# Fitting a three-helix minibinder to an Mth938-like protein

The target is an Mth938-like domain-containing protein from Hyphomicrobiales, and the binder is an 84-residue minibinder built from three helices.

Target sequence: MSHRGSILATPSGVRKWPVTSFAEVTEDSLRPVIDEAGTIDFLLVGTGPDIAFFPPALREALKAAGITVEAMATGAAARTYNVLVAEERRVAAALIAVD

Starting binder: DDDDDEEYKKRAKAILKLLEKIKKYIEYYSPKFKDSEVKELEAMIDSLEELAEDVLKDHRKYFILFRVMFFDLVDVFLEWMKSQ

In silico complex, binder last:
């Protein structure tokens, strides 16, 4: 059976992300990413089945921590994450579940 | 190292020229009411154009993300073309 629910992957590990829709994304929901900011260059955000706009204020907050955010549909984000991990890049992923 | 810097900048600029051609193709064939696939393509292009500024400043850090996102765009674009 495949895992259900949103996930948050950082250099320290993969865990369940208690966010079910993109509208719920906040700085608090991304706290684990921010806590590891010194080890992350890119945060890939999977916004669900379709792309959605990442909030500009939150994008700027992450950029101030040295993290470049790229938002895309979850499938594309997962694929991009896997490539960057294979290339040993400093990447995190916040993936909203798709059914 | 310096030779690598210039080579990656040339590759990034070549990709930007291709993005401009893709944008014009989408504009020409897109109806006045855009569907979700066109909106996705436009958002991906905007992200690549913004990321290109980062590549020009620091290609070592940003080029692989830029390249992967470009190939993701190409995949979505080709699928959109098939559906037209």
């Amino acid at each position: 059976m495949s895992h259900r629910g949103s996930i948050l992957a950082t250099p320290s590990g993969v865990r369940k992300w208690p966010v079910t829709s993109f509208a719920e994304v906040t700085e608090d929901s991304l706290r684990p990413v921010i806590d590891e900011a010194g080890t992350i260059d890119f945060l890939l955000v999977g916004t669900g089945p379709d792309i959605a706009f990442f909030p500009p204020a939150l994008r700027e907050a992450l950029k101030a921590a040295g993290i470049t955010v790229e938002a895309m549909a979850t499938g594309a984000a997962a694929r991009t994450y896997n490539v960057l991990v294979a290339e040993e890049r400093r990447v995190a992923a916040a993936l909203i579940a798709v059914d | 190292d310096d030779d690598d810097d210039e080579e990656y900048k040339k590759r990034a600029k070549a990709i930007l020229k291709l993005l401009e051609k893709i944008k014009k193709y989408i504009e020409y064939y897109s109806p006045k009411f855009k569907d979700s696939e066109v909106k996705e393509l436009e958002a991906m292009i905007d992200s690549l154009e913004e990321l290109a500024e980062d590549v020009l400043k620091d290609h070592r850090k940003y080029f692989i993300l830029f390249r992967v996102m470009f190939f993701d765009l190409v995949d979505v674009f080709l699928e959109w073309m098939k559906s037209q």

All the structures here are computed models, and every gain or loss in binding is likewise a forecast, not a laboratory result. Whether any version really binds is unknown.

## The site and the starting contacts

The site on the target is mixed. Two strands offer F42, L44, T68, E70, A71 and M72. Beside them, helices present R59, A76, R79, T80, V83, L84 and E87, and loops add D41, D50, I51, A52, F53 and R89. Greasy patches therefore lie close to charges of both signs.

In the starting model, the binder's helix 3 does most of the work. Its Y62 and L65 lie against the target's F42, V68 meets T80 and V83, I64 reaches L84, E87 and R89, and M69 covers E70. K61 pairs with the acidic D41, while D72 hydrogen-bonds to T80. Helix 2 contributes mainly E40, which rests against the target's I51.

## Helix 2 beside the I51 loop

What happens if E40 reverses its charge while a nearby leucine becomes aromatic? The first step combines E40K and L51F, both on the binder's helix 2. In the template, E40 lies against the target's I51, and L51 makes only light contact with E70. The pair is predicted to be severely damaging, and the template stays as it is. The model no longer settles on a reliable docked arrangement, so there are no new contacts to interpret, and the two substitutions can't be told apart.

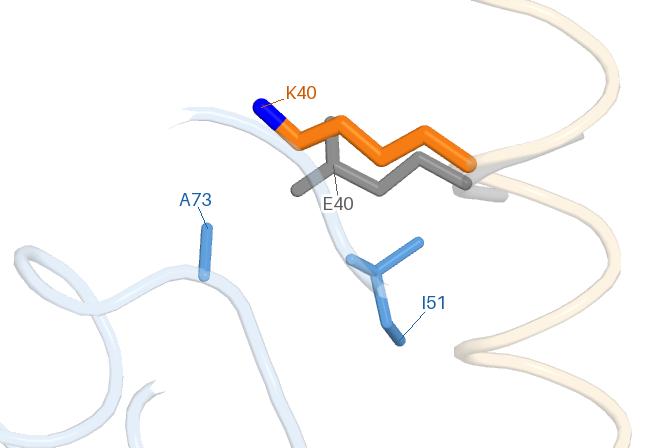
E40K on the binder, laid onto the earlier design's pose, with the old side chain gray, the new one orange and the target's I51 and A73 blue. In every panel, a dashed line is a polar contact in that particular model; the text counts only contacts that most of the models share.

Can L51 carry a positive charge instead? This step joins L51K to R60K, at the start of helix 3. L51 brushes the target's E70, and R60 grazes R89. Computed binding goes down sharply, so neither substitution is kept. Again no trustworthy docked arrangement emerges. R60K preserves the positive charge and looks like the milder change, but the pair doesn't show which substitution does the harm.

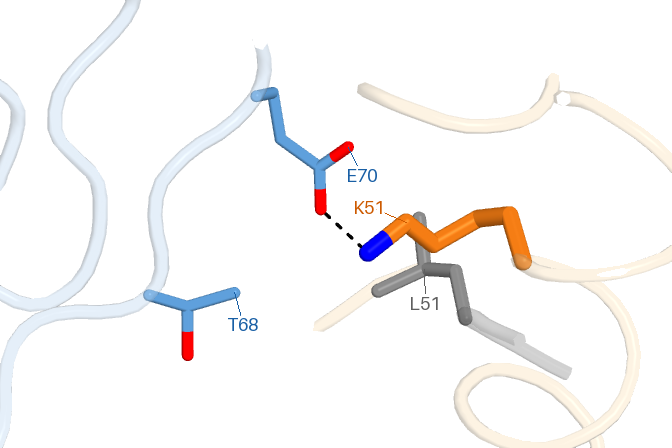
L51K on the binder's helix 2, near the target's T68 and E70.

Is there room for a larger side chain one helical turn before M44's neighbor S47? The substitution is A43L, on helix 2, where the small alanine only just reaches the target's I51. Predicted affinity rises, and A43L joins the template. L43 now sits firmly against I51, and M69 on helix 3 also gains contact with M72. A likely reason is size: leucine can cover more of this hydrophobic loop than alanine can.

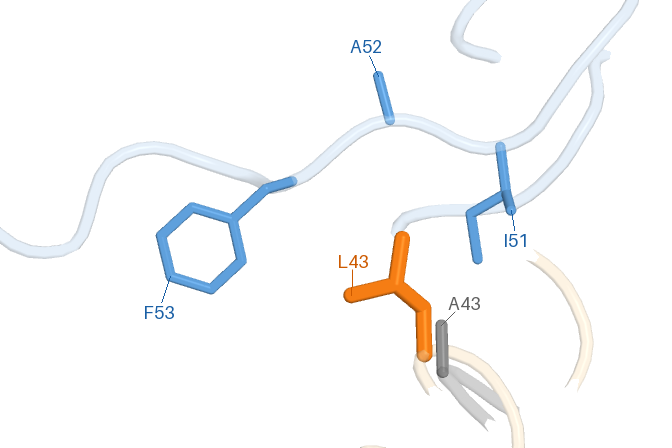
A43L on the binder's helix 2, facing the target's I51, A52 and F53.

Does the acid at the far end of helix 2 matter? D54T replaces a negative side chain that lightly touches the target's K63 with a neutral one. The substitution is predicted to destabilize the complex, and D54 stays. T54 has no lasting contact with the target. Losing a negative charge near a lysine is a plausible cause, although the original contact was slight.

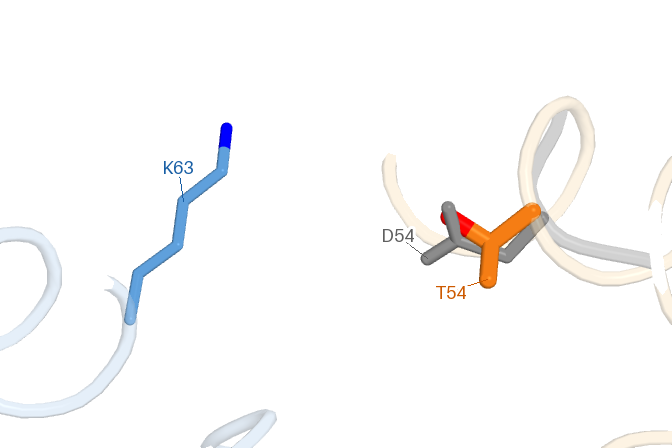
D54T on the binder's helix 2, near the target's K63.

## Polar positions along the helices

How much does the length of an acidic side chain count near the target's R79? D72E, on helix 3, keeps the charge but adds length. In the template, D72 forms a salt bridge with R79 and a hydrogen bond to T80. The longer acid is predicted to be tolerated, with essentially no change in affinity, and the template keeps D72. E72 holds on to the salt bridge, loses the hydrogen bond and gains contact with A76. The shared negative charge may be why the two come out alike.

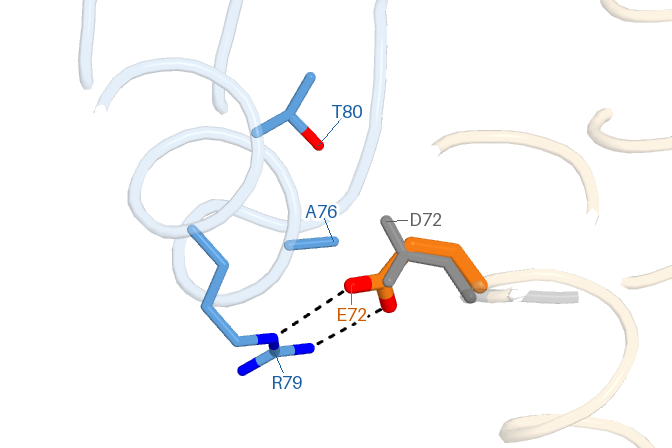
D72E on the binder's helix 3, near the target's A76, R79 and T80.

What does E40 do if it loses its charge but keeps its shape? E40Q returns to the helix 2 position beside I51, where the glutamate also lies close to the target's acidic D50. This step is expected to enhance affinity, and Q40 enters the template. Q40 touches both D50 and I51, and M44 now reaches I51 too, though D72 loses its hydrogen bond to T80. The simplest inference is that removing the negative charge eases repulsion with D50.

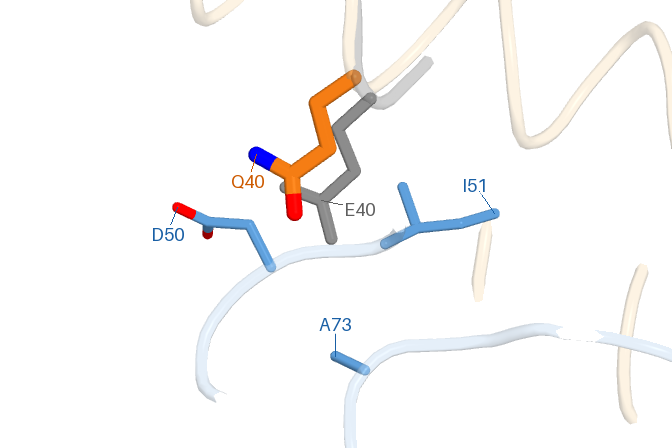
E40Q on the binder's helix 2, near the target's D50, I51 and A73.

Can a residue away from the interface be exchanged freely? P31N is at the end of helix 1, where P31 has no lasting contact with the target. Computed binding holds steady, and the template keeps its proline. N31 makes no contact either. The modelled salt bridge between D72 and R79 disappears, yet the prediction barely moves, which the contacts don't explain.

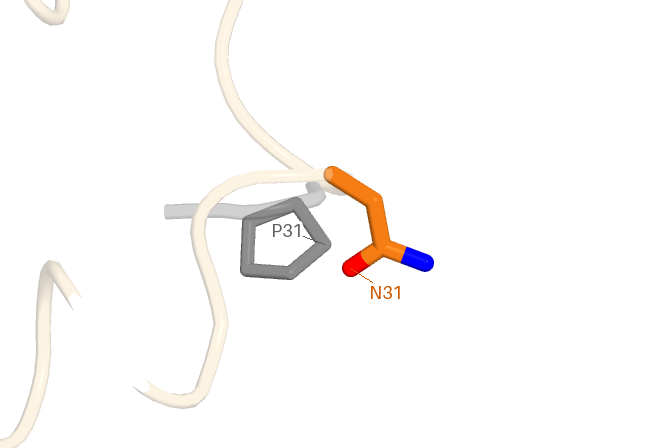
P31N on the binder's helix 1, with no target residue close enough to be drawn.

Since Q40 touches I51, would a fully hydrophobic side chain serve as well? Q40L tests that at the spot where glutamine meets both D50 and I51. The outcome is a large predicted loss, and Q40 stays. The model finds no dependable docked arrangement for this version. Leucine is about the same size as glutamine but has no polar group, which probably suits a place beside a charged aspartate poorly.

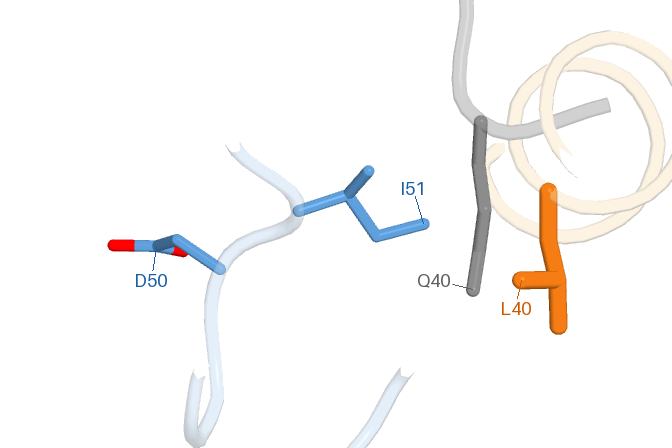
Q40L on the binder's helix 2, near the target's D50 and I51.

## Hydrophobic side chains on both helices

Are the hydrophobic residues of helix 3 interchangeable? This step makes I64L and M69L together. I64 lies against the target's L84 and E87, while M69 covers E70 and M72. The pair is expected to reduce affinity, so the template keeps I64 and M69. Oddly, the new leucines retain all of those contacts, and L64 adds R89. L65 trades L84 for E70, and D54 even forms a salt bridge with K63. The contact list gives no clear reason for the loss, and the step doesn't separate the two substitutions.

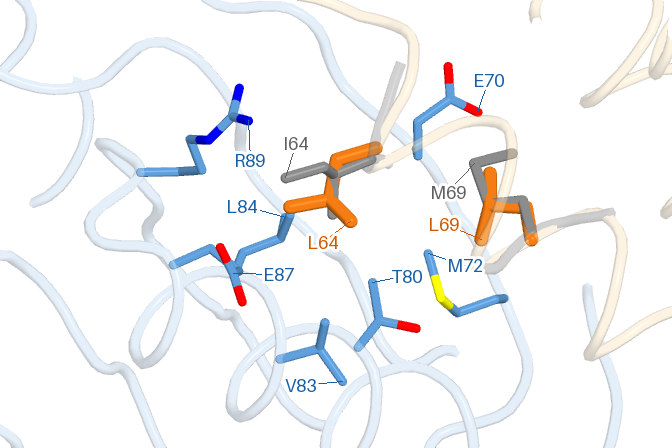
I64L and M69L on the binder's helix 3, near the target's E70, M72, T80, V83, L84, E87 and R89.

If leucine fills the space at position 43, does an aromatic ring fill it better? L43F is made on helix 2, where L43 now touches I51, A52 and F53. Predicted affinity falls, and L43 remains. F43 still meets I51 and F53 but not A52, while Q40 loses D50 and M69 loses M72. The bulkier ring may simply fit this space less well.

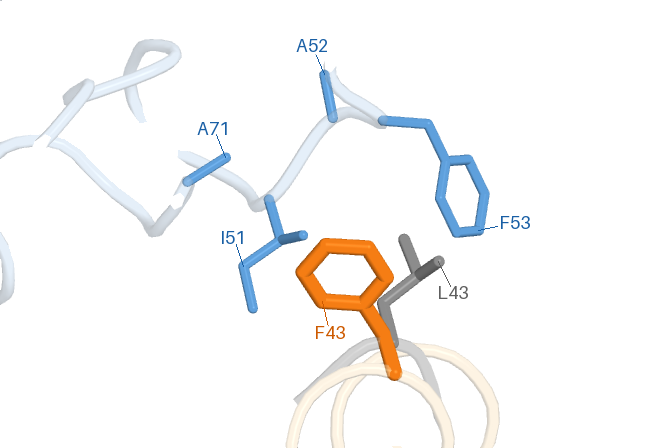
L43F on the binder's helix 2, near the target's I51, A52, F53 and A71.

## The strand edge and the outer faces

What can a small polar residue on helix 2 become? S47N is paired with K21I on helix 1. S47 lightly touches the target's I51, E70 and A71, whereas K21 has no lasting contact. Together they are predicted to be advantageous, and both are carried forward. N47's side chain now hydrogen-bonds to the backbone of A71, a reasonable source of the gain. I21 still doesn't touch the target, but it could act through the binder's own stability, so the credit remains shared.

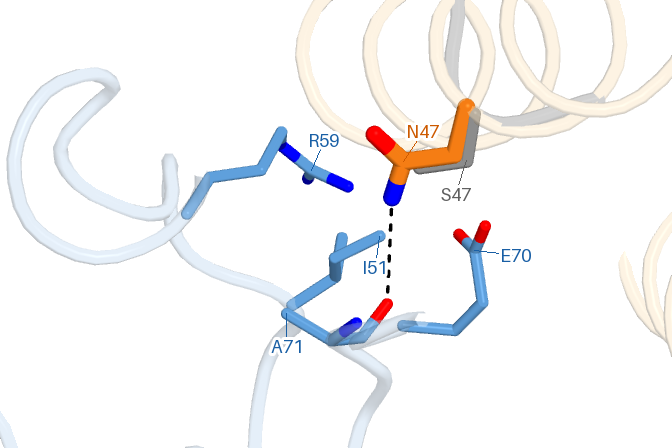
S47N on the binder's helix 2, near the target's I51, R59, E70 and A71.

Do two polar positions facing away from the target have any influence? D46S is on helix 2 and Q84N is at the loop that ends the chain. Neither original residue has a lasting contact. The pair is predicted to leave affinity about where it was, and the template is unchanged. S46 and N84 also stay clear of the target, which fits the flat result. Y62 loses a hydrogen bond to T68 in this model, apparently at little cost.

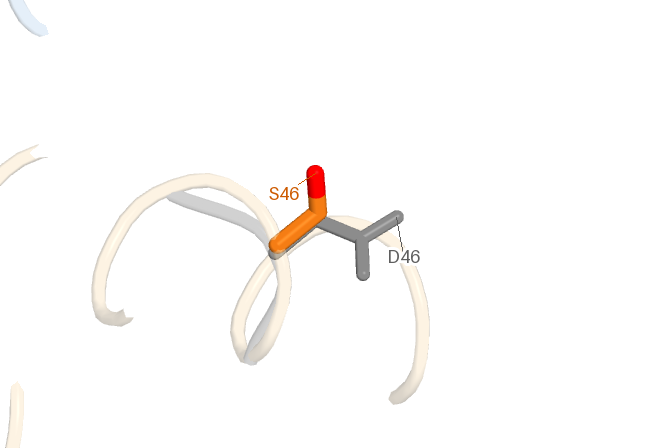
D46S on the binder's helix 2, with no target residue close enough to be drawn.

## Charged pairs at the rim

Does D72 need its charge, or only its shape? D72N keeps the size nearly constant while removing the negative charge that pairs with the target's R79. The substitution is predicted to destabilize the complex, and D72 stays. N72 hydrogen-bonds to T80 but has no salt bridge. Because D72E kept its charge and was tolerated, the lost attraction to R79 is a fair suspect, although P31N also lost that salt bridge in its model without a predicted penalty.

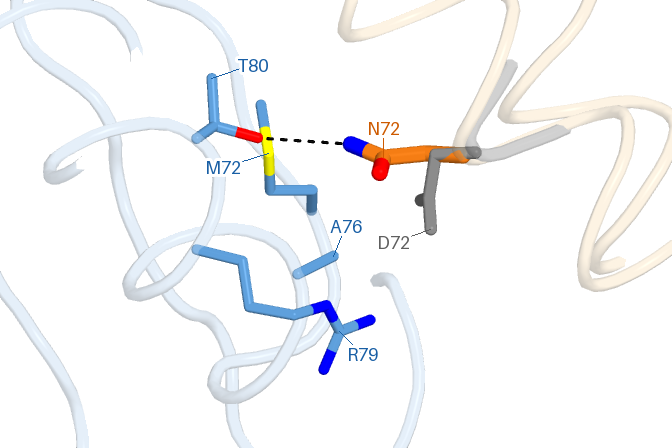
D72N on the binder's helix 3, near the target's M72, A76, R79 and T80.

Is the other charged pair equally important? E50S, on helix 2, removes an acid that forms a salt bridge with the target's R59. Computed binding is almost unmoved, and the template keeps E50. S50 has no lasting contact with the target. This salt bridge seems to add little, perhaps because water can satisfy both charges when they are apart.

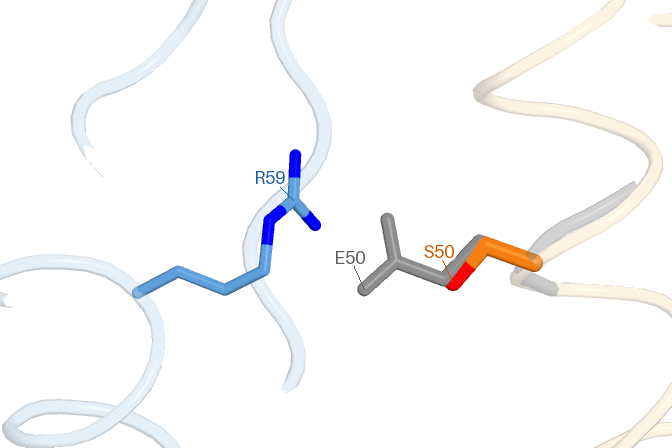
E50S on the binder's helix 2, near the target's R59.

## The helix 3 face

What if the middle of helix 3 loses a side chain altogether? L65G removes a leucine that lies against the target's F42 and L84. It is predicted to be damaging, and L65 is retained. The binder settles into a different pose, in which the backbone of G65 hydrogen-bonds to E87. Glycine has no side chain to cover the hydrophobic F42 and L84, which probably explains much of the loss.

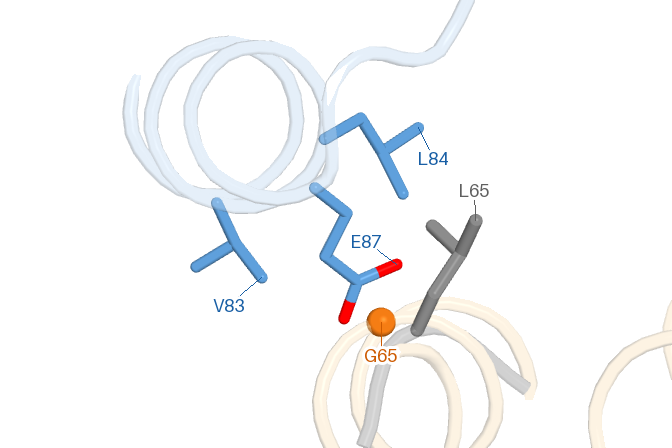
L65G on the binder's helix 3, with the old binder laid onto the new pose, near the target's V83, L84 and E87.

Would a smaller hydrophobic residue be enough one turn further along? V68A trims a valine that meets the target's T80 and V83. The smaller residue is expected to reduce affinity, and V68 stays. A68 only skims T80 and no longer reaches V83. Y62 also loses its hydrogen bond to T68, but that happened with D46S and Q84N at little predicted cost, so the lost valine surface is the likelier reason.

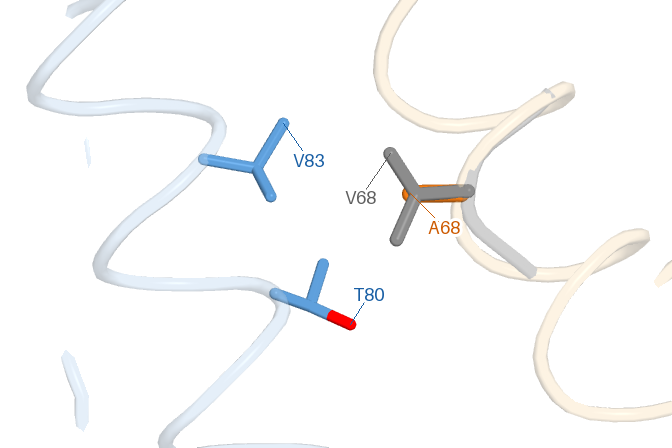
V68A on the binder's helix 3, near the target's T80 and V83.

Can I64 be made partly polar, given that it touches E87 as well as L84? I64T keeps a branched side chain but introduces a hydroxyl group. Predicted affinity falls once more, and the template keeps I64. T64 still touches L84 and E87 and gains a hydrogen bond to E87. That new bond apparently doesn't make up for the hydrophobic surface given up.

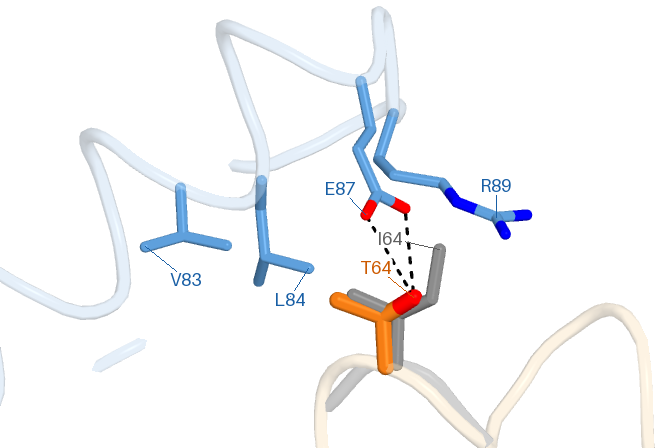
I64T on the binder's helix 3, near the target's V83, L84, E87 and R89.

## The finished interface

The best design overall is the template that emerged from the K21I and S47N step. It carries four substitutions relative to the start: K21I, E40Q, A43L and S47N. Its predicted affinity is far above that of the starting binder, and its modelled interface is confident.

Final binder: DDDDDEEYKKRAKAILKLLEIIKKYIEYYSPKFKDSEVKQLELMIDNLEELAEDVLKDHRKYFILFRVMFFDLVDVFLEWMKSQ

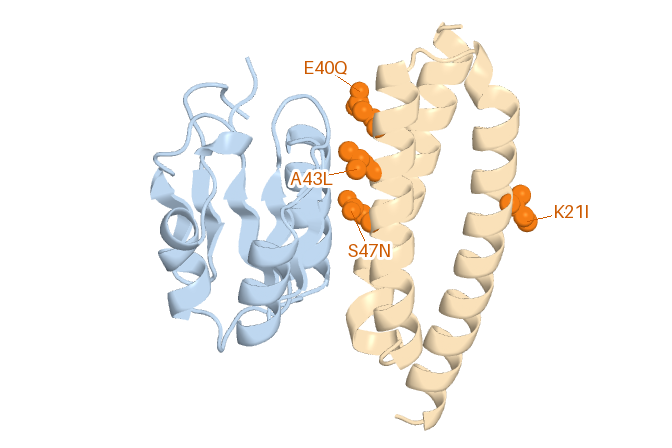
The whole final complex, with the target pale blue, the binder pale orange and the side chains that differ from the start shown as orange spheres.

## What this target wants from a binder

The predictions favor a hydrophobic helix 3 laid across the target's F42, M72, V83 and L84. L65 and V68 should keep their bulk, since cutting either back is predicted to cost affinity. I64 is best left as isoleucine: threonine is predicted to be worse, and leucine also fared worse, though only alongside M69L. Y62 and M69 complete this surface, but neither was tested alone.

Helix 2 needs a closer match to the loop at D50, I51, A52 and F53. Position 43 favors leucine, with alanine apparently too small and phenylalanine a poorer fit. Position 40 favors a neutral, polar glutamine. Glutamate is predicted to be weaker beside D50, leucine far worse, and lysine failed in combination with L51F. At position 47, asparagine is promising because it can reach the backbone of A71, but its benefit was never separated from that of K21I. L51 is safest left alone, since both steps that changed it went badly, each with a second substitution.

Charges deserve individual judgment. A negative side chain at position 72 suits R79, and either acid is predicted to serve. D54 near K63 also seems worth keeping, while E50 opposite R59 looks dispensable. K61 forms a salt bridge with D41 throughout the design's development, but it was never varied. What the predictions advise against is negative charge next to D50, purely hydrophobic side chains at position 40, and shrinking the residues that cover the target's greasy surface.